The target is a bacterial histidine phosphatase family protein.

Target sequence: MSAARRAKTLYLFRHAKSSWDDPSLSDFDRPLNKRGEKAAPLMGKVMRARDVCPSVVLCSPSKRTRQTARMALKKAGLDEAEIVFEKGLYLATTGGLIDIIKNVDELLNSAMLIGHNPGLSELVYLLTGVEEAFPTAALACIRLNIAHWKDVKTGCGKMEWIVRPREIVR

Starting binder sequence: QRALSRALRRALRRALERFIRRALRRIGSGPDAGERLRRAFRRFLERVLEYVPEEDPEDAEEFLEDLFSIQAHQALQ

Computed backbone of the complex, before any changes:
Amino acid sequence: MSAARRAKTLYLFRHAKSSWDDPSLSDFDRPLNKRGEKAAPLMGKVMRARDVCPSVVLCSPSKRTRQTARMALKKAGLDEAEIVFEKGLYLATTGGLIDIIKNVDELLNSAMLIGHNPGLSELVYLLTGVEEAFPTAALACIRLNIAHWKDVKTGCGKMEWIVRPREIVR
Amino acid sequence: QRALSRALRRALRRALERFIRRALRRIGSGPDAGERLRRAFRRFLERVLEYVPEEDPEDAEEFLEDLFSIQAHQALQ
């Protein structure tokens, strides 16, 4: 059995920088700021350059995560209409993220989660054992050494790469 | 990225927790409590960031914003 059949690819994408300009908006409705609006499509270019093509994209339904996902996927050439919005991703704990990963369709070999810190940064540490800075708009590719999504557990992943918007030449 | 020290993260978390508790006592309840808390948070953030001796204060800002989103969401439900 090839290594590809026993490995899953997990992409973790933190929403881009959000705005605090309108305090009347709930946290759920807070949009991207101008820096975030520029960073999200830049990260879409990273996705395209690295041939990122997840079998499913699961996204928190908040305004800032929706905007990030749509802007990035459009620039990546991915179908933004296929984004699956999961309420459980909104401000999810690490445990909630693990539960979502366990329920990914077993026929799929890759998934992208678009969500929030600190849950995402803690998940990176839990899966890989390495503490990495995970700022807004950071995108990580983690190879999970598991045959089934339900088997995801502490230490089962290796960071293949991580890209942060400040690392991109503009 | 430059990681915030554990000591600094602990101090920032405690400062935010104290801020939210005091702000909610002053603001009270009502339909605009969330707006008032978020407005007060911006002033709190500006003050705290003046005293953070980091080369890049964006990490401290994002850390506090993340914590505020969670803690304020829980407190206002």
């Amino acid at each position: 059995m090839s290594a590809a059949r026993r490995a899953k690819t997990l992409y973790l994408f933190r929403h881009a920088k959000s705005s605090w300009d309108d305090p009347s908006l709930s946290d759920f409705d807070r949009p991207l700021n101008k820096r975030g609006e520029k960073a999200a499509p830049l990260m879409g270019k990273v996705m395209r350059a690295r041939d990122v093509c997840p079998s499913v994209v699961l996204c928190s339904p908040s305004k800032r995560t929706r905007q990030t996902a749509r802007m990035a996927l459009k620039k990546a050439g991915l179908d933004e209409a296929e984004i699956v919005f999961e309420k459980g991703l909104y401000l999810a704990t690490t445990g909630g993220l693990i539960d979502i990963i366990k329920n990914v369709d077993e026929l799929l070999n890759s998934a992208m989660l678009i969500g929030h810190n600190p849950g995402l940064s803690e998940l990176v540490y839990l899966l890989t054992g390495v503490e990495e800075a995970f700022p807004t708009a950071a995108l990580a590719c983690i190879r999970l050494n598991i045959a089934h999504w339900k088997d995801v557990k502490t230490g089962c992943g290796k960071m293949e790469w991580i890209v942060r918007p400040r690392e991109i030449v503009r | 990225q430059r990681a915030l020290s554990r000591a600094l993260r602990r101090a920032l978390r405690r400062a935010l927790e104290r801020f939210i508790r005091r702000a909610l006592r002053r603001i009270g309840s009502g339909p605009d409590a969330g707006e008032r808390l978020r407005r007060a948070f911006r002033r709190f953030l500006e003050r705290v960031l003046e005293y953070v001796p980091e080369e890049d204060p964006e990490d401290a800002e994002e850390f506090l914003e993340d914590l505020f989103s969670i803690q304020a969401h829980q407190a206002l439900q």

Every structure and binding outcome here is computed, not measured.

## Variant 1: E61N, E65W, I70V

Would we expect the E61N, E65W, I70V variant to bind less well than its parent, the starting design?

Prediction: Yes, far less well.

In the parent, Glu61 and Glu65 form salt bridges with the target's Lys17, and Ile70 rests against its Leu91 and Pro118. The variant has no reliable pose. Losing both charges may hurt, but the changes can't be separated.

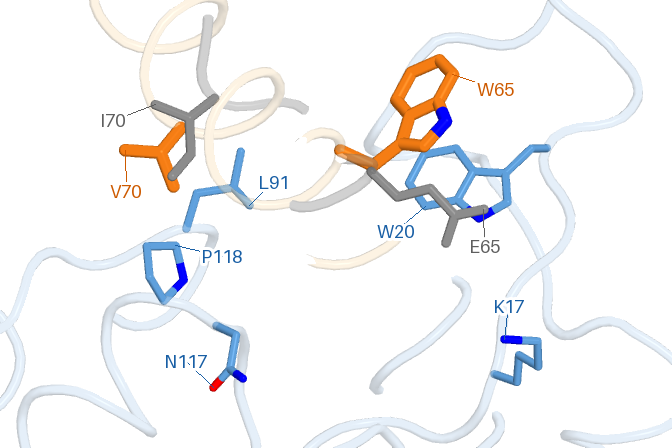
I70V and E65W near the target's Lys17, Trp20, Leu91 and Pro118, with old side chains gray, new ones orange and target residues blue. Here and below, any dashes link polar atoms that lie close in one sampled model; a bond that most other predictions lack is treated as absent in the text.

## Variant 2: A3L, L67H, Q71M

If the binder carried A3L, L67H and Q71M, would binding get stronger?

Prediction: Yes, it would strengthen.

None of the old residues steadily touches the target. Leu3 now reaches the target's Glu131, Glu132 and Ala133, and His67 its Pro118, while Met71 stays clear. The added packing may outweigh two contacts lost nearby. This becomes the parent.

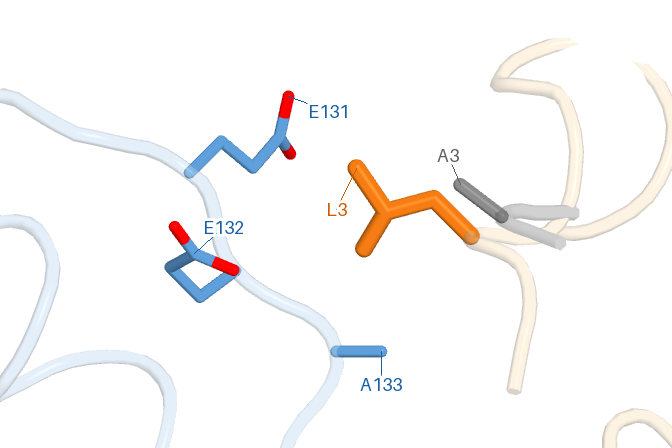
A3L beside the target's Glu131, Glu132 and Ala133.

## Variant 3: E58D

True or false: the E58D variant binds less tightly than the parent.

Prediction: True, much less tightly.

Like glutamate, the shorter Asp58 pairs with the target's Arg35 and Arg166. Elsewhere, the binder's Glu65 loses its salt bridge and Arg38 some packing, but the contacts don't clearly explain so large a drop.

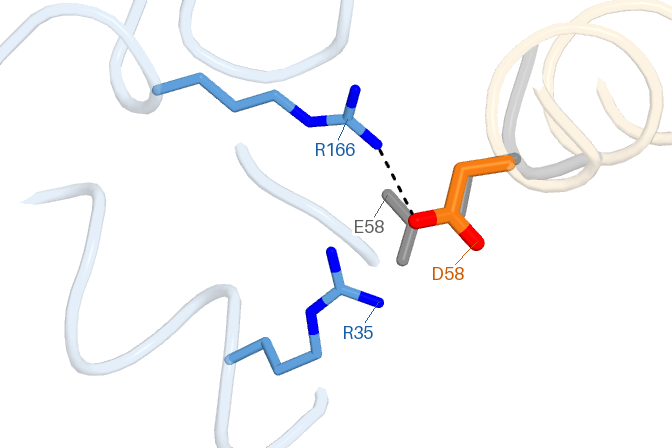
E58D with the target's Arg35 and Arg166.

## Variant 4: E61D

Could E61D boost affinity for the target?

Prediction: No, it likely cuts it sharply.

The parent's Glu61 pairs with the target's Lys17, and with aspartate no dependable pose emerges. The charge is unchanged, so reach may matter, as may aspartate's poorer fit in a helix.

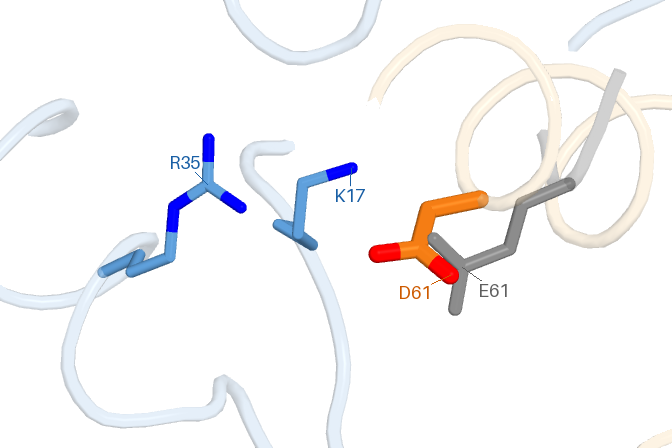
E61D near the target's Lys17 and Arg35.

## Variant 5: Q1E, R2V, H67Y

Would Q1E, R2V and H67Y be a step backward?

Prediction: No, more like standing still.

Gln1 touches the target's Pro135; Glu1 adds its Ala133, Arg164 and a salt bridge to Arg166. Val2 drops a faint contact, and Tyr67 meets the target's Pro118 as histidine does. Contacts at a presumably flexible chain end may count for little. The parent stays.

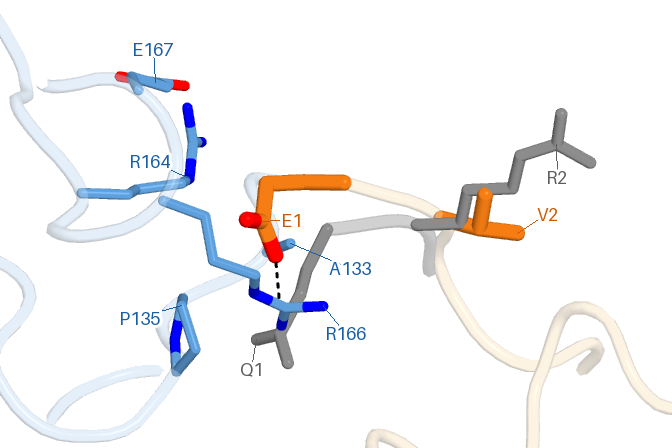
Q1E and R2V near the target's Ala133, Pro135, Arg164 and Arg166.

## Variant 6: E35R, E62I, I70M

Is the E35R, E62I, I70M variant an upgrade for binding?

Prediction: No, it's a major downgrade.

The parent's Glu62 bridges the target's Arg14 and Lys17 and hydrogen-bonds to its Thr136, neither of which an isoleucine side chain can do. That makes E62I a suspect, though the packing at 35 and 70 is altered too, and the variant can't be placed with confidence.

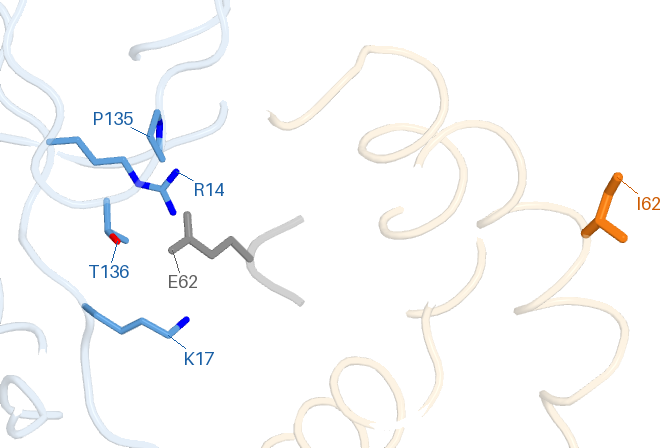
E62I, laid onto the parent's pose, near the target's Arg14, Lys17 and Thr136.

## Variant 7: F41K

Should we anticipate weaker binding with F41K?

Prediction: Yes, weaker binding is anticipated.

The binder's Phe41 lies against the target's Trp20. Lys41 does too, but a flexible, charged chain probably covers the indole less well than an aromatic ring. The binder's Glu65 also loses its salt bridge.

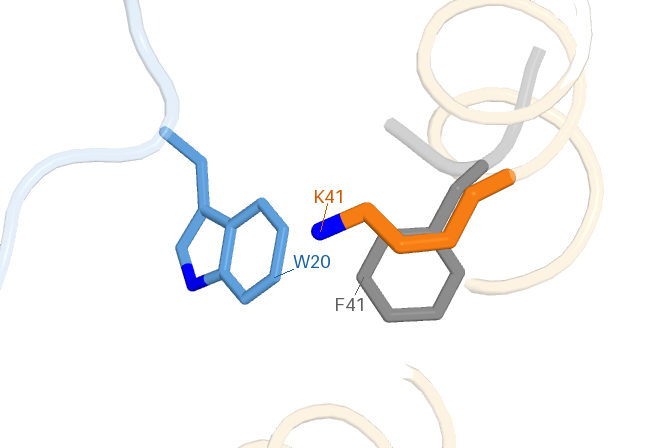
F41K against the target's Trp20.

## Variant 8: E35I, D56Q, I70L

With E35I, D56Q and I70L, would the binder hold on more strongly?

Prediction: No, binding would weaken greatly.

In the parent, Glu35 sits against the target's Pro23 and Ser24, Ile70 meets its Leu91, and Asp56 has no steady partner. Without a trustworthy pose for the variant, the cause stays open.

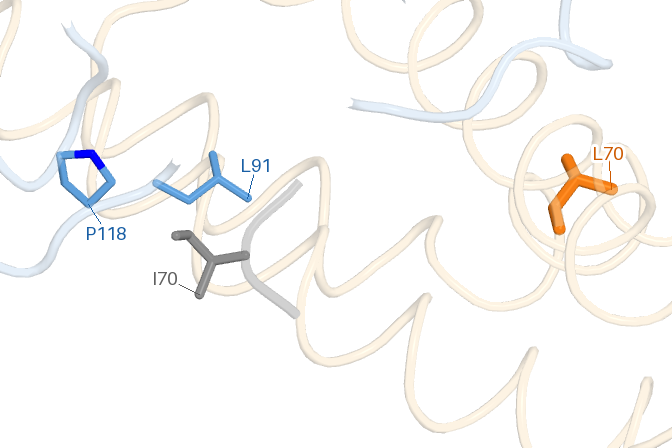
I70L, laid onto the parent's pose, near the target's Leu91 and Pro118.

## Variant 9: R42I, Y51R, I70V

True or false: R42I, Y51R and I70V together loosen binding.

Prediction: True, by a wide margin.

The parent's Arg42 only grazes the target's Trp20 and Asp21, Tyr51 makes no steady contact, and Ile70 touches the target's Leu91. These modest contacts don't explain why the variant has no convincing pose. Replacing Tyr51 might disturb the binder's own fold.

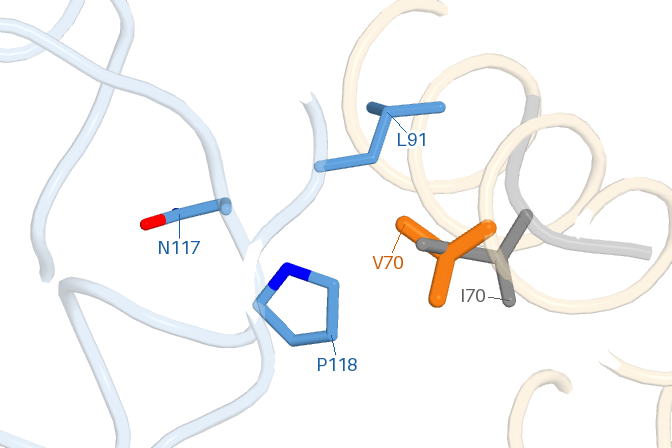
I70V near the target's Leu91, Asn117 and Pro118.

## Variant 10: E35M, R38Y, E65R

Could E35M, R38Y and E65R raise affinity?

Prediction: No, they likely lower it steeply.

Met35 keeps just a trace of contact with the target's Pro23. Tyr38 trades arginine's hydrogen bonds to the target backbone at Pro23 and Leu25 for one at Trp20. Arg65 still touches that tryptophan, but loses glutamate's hydrogen bond to it and salt bridge to the target's Lys17. Any of these losses could contribute.

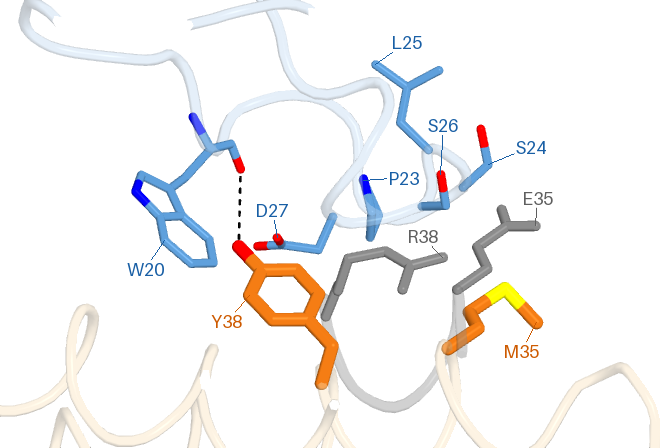
R38Y and E35M along the target's Trp20, Pro23, Ser24 and Leu25.

## Variant 11: L45R

Would L45R set this binder back?

Prediction: No, it's a step forward.

Leu45 has no steady contact, whereas the longer Arg45 reaches the target's Trp20. The binder's Arg42 also gains a hydrogen bond to the target's Asp21 backbone and packing against its Pro23. Fuller coverage of this loop plausibly explains the gain. This is the new parent.

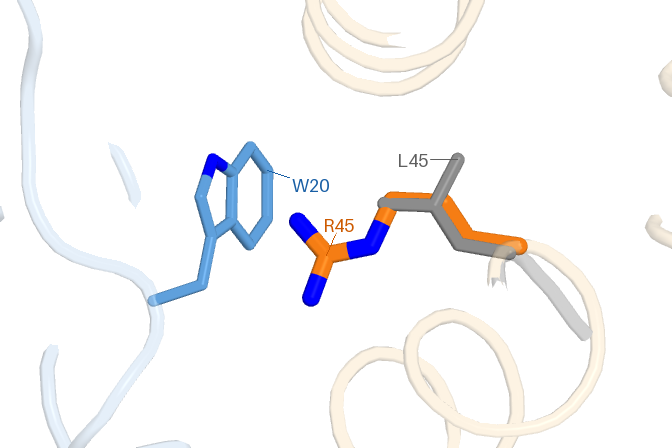
L45R beside the target's Trp20.

## Variant 12: L3R, R45A, M71L

Do L3R, R45A and M71L add up to an upgrade?

Prediction: No, a severe downgrade.

The changes remove the leucine lying against the target's Glu131 to Ala133 and the arginine touching its Trp20; Met71 has no steady contact to lose. No reliable pose remains, perhaps because two patches are disturbed at once.

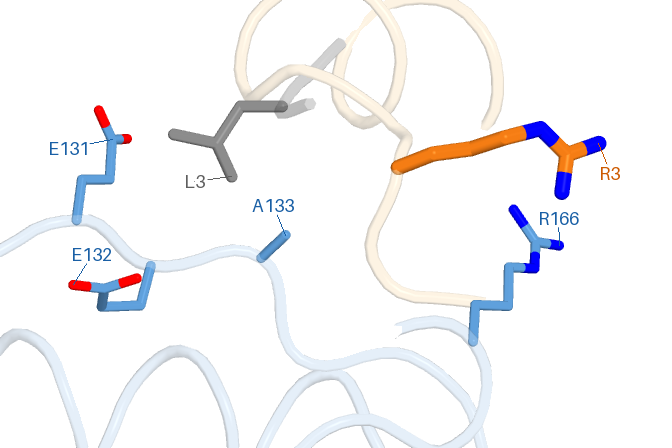
L3R, laid onto the parent's pose, near the target's Glu131, Glu132 and Ala133.

## Variant 13: H73N

Would we expect H73N to bind less well than the parent?

Prediction: No, comparable binding is expected.

Asn73 rests on the target's Leu91 just as His73 does, suggesting that this contact doesn't need a ring. The parent is kept.

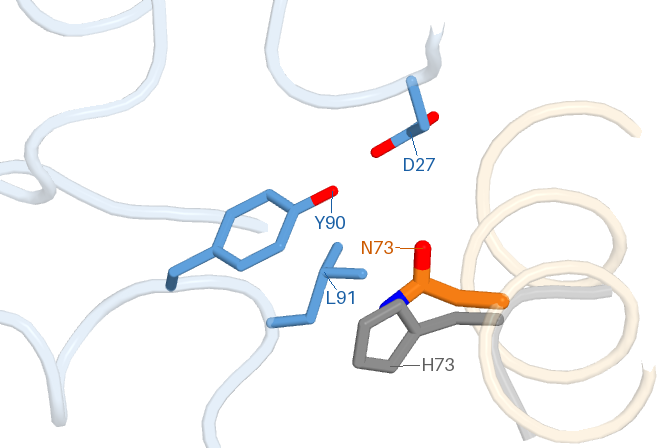
H73N near the target's Asp27, Tyr90 and Leu91.

## Variant 14: A33R, R42I, P57R

If the binder carried A33R, R42I and P57R, would binding tighten?

Prediction: Yes, it would tighten.

Ile42 keeps arginine's packing on the target's Trp20 but gives up its backbone hydrogen bonds, and the binder's Glu65 loses its salt bridge. Positions 33 and 57 make no steady contact before or after. The contacts don't explain the gain, which might come from within the binder. All three changes carry forward.

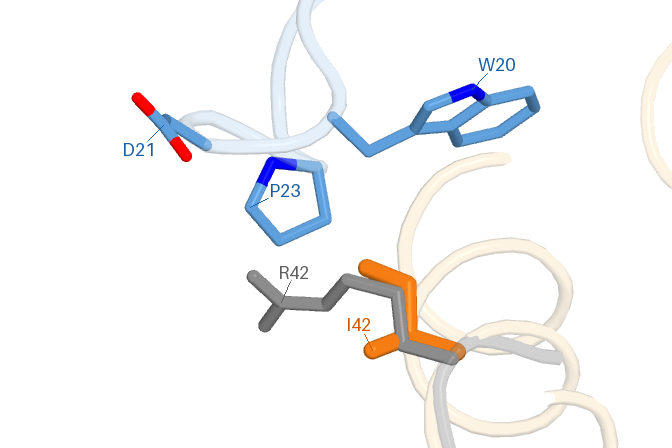
R42I near the target's Trp20, Asp21 and Pro23.

## Variant 15: E46G, E58D, I70V

True or false: the E46G, E58D, I70V variant binds less tightly than the parent.

Prediction: False; binding is roughly equal.

Asp58 loses the salt bridges to the target's Arg35 and Arg166, Val70 keeps its Leu91 but not Pro118, and position 46 stays out of contact. Restored polar contacts from the binder's Glu65 and Ser69 may compensate. Given variant 3, the cost of E58D seems to depend on context. The parent stays.

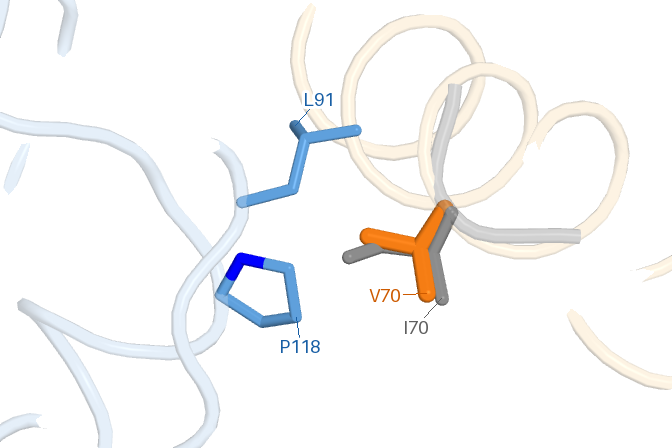
I70V beside the target's Leu91 and Pro118.

## What the target wants

The best design is variant 14, predicted to bind far better than the start. It carries A3L, A33R, R42I, L45R, P57R, L67H and Q71M.

Final binder sequence: QRLLSRALRRALRRALERFIRRALRRIGSGPDRGERLRRAFIRFRERVLEYVPEEDREDAEEFLEDHFSIMAHQALQ

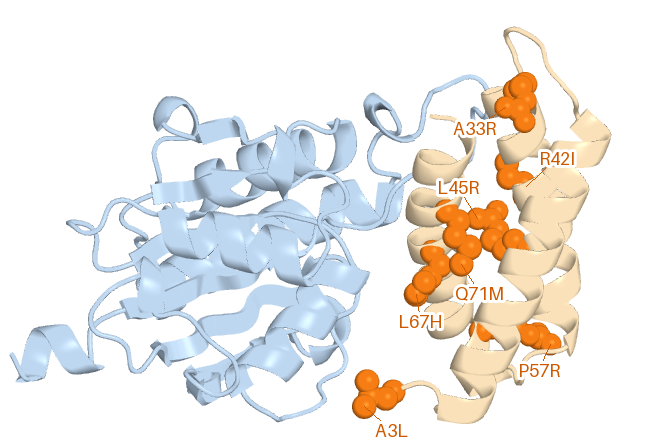
The final complex, with the target pale blue, the binder pale orange and side chains that differ from the start as orange spheres.

The predictions favor an acidic face on the binder's third helix: Glu58, Glu61, Glu62 and Asp66, facing the target's Arg14, Lys17, Arg35 and Arg166. Avoid shortening Glu61, and treat shortening Glu58 as risky.

They also favor surrounding the target's Trp20 with Phe41, Ile42, Phe68 and a hydrogen-bonding Glu65, while Arg38 holds the neighboring target backbone. Avoid lysine at 41. Arginine at 45 improves predicted binding, although its Trp20 contact is not seen in the final model.

At the edges, the predictions favor Leu3 against the target's Glu131 and Ala133, and side chains at 67 and 70 large enough to pack on its Pro118 and Leu91. Binder positions 1, 2 and 73 look tolerant. Every variant replacing Glu35, Glu62 or Glu65 is predicted to fare far worse, so these are safest kept, though none was changed alone.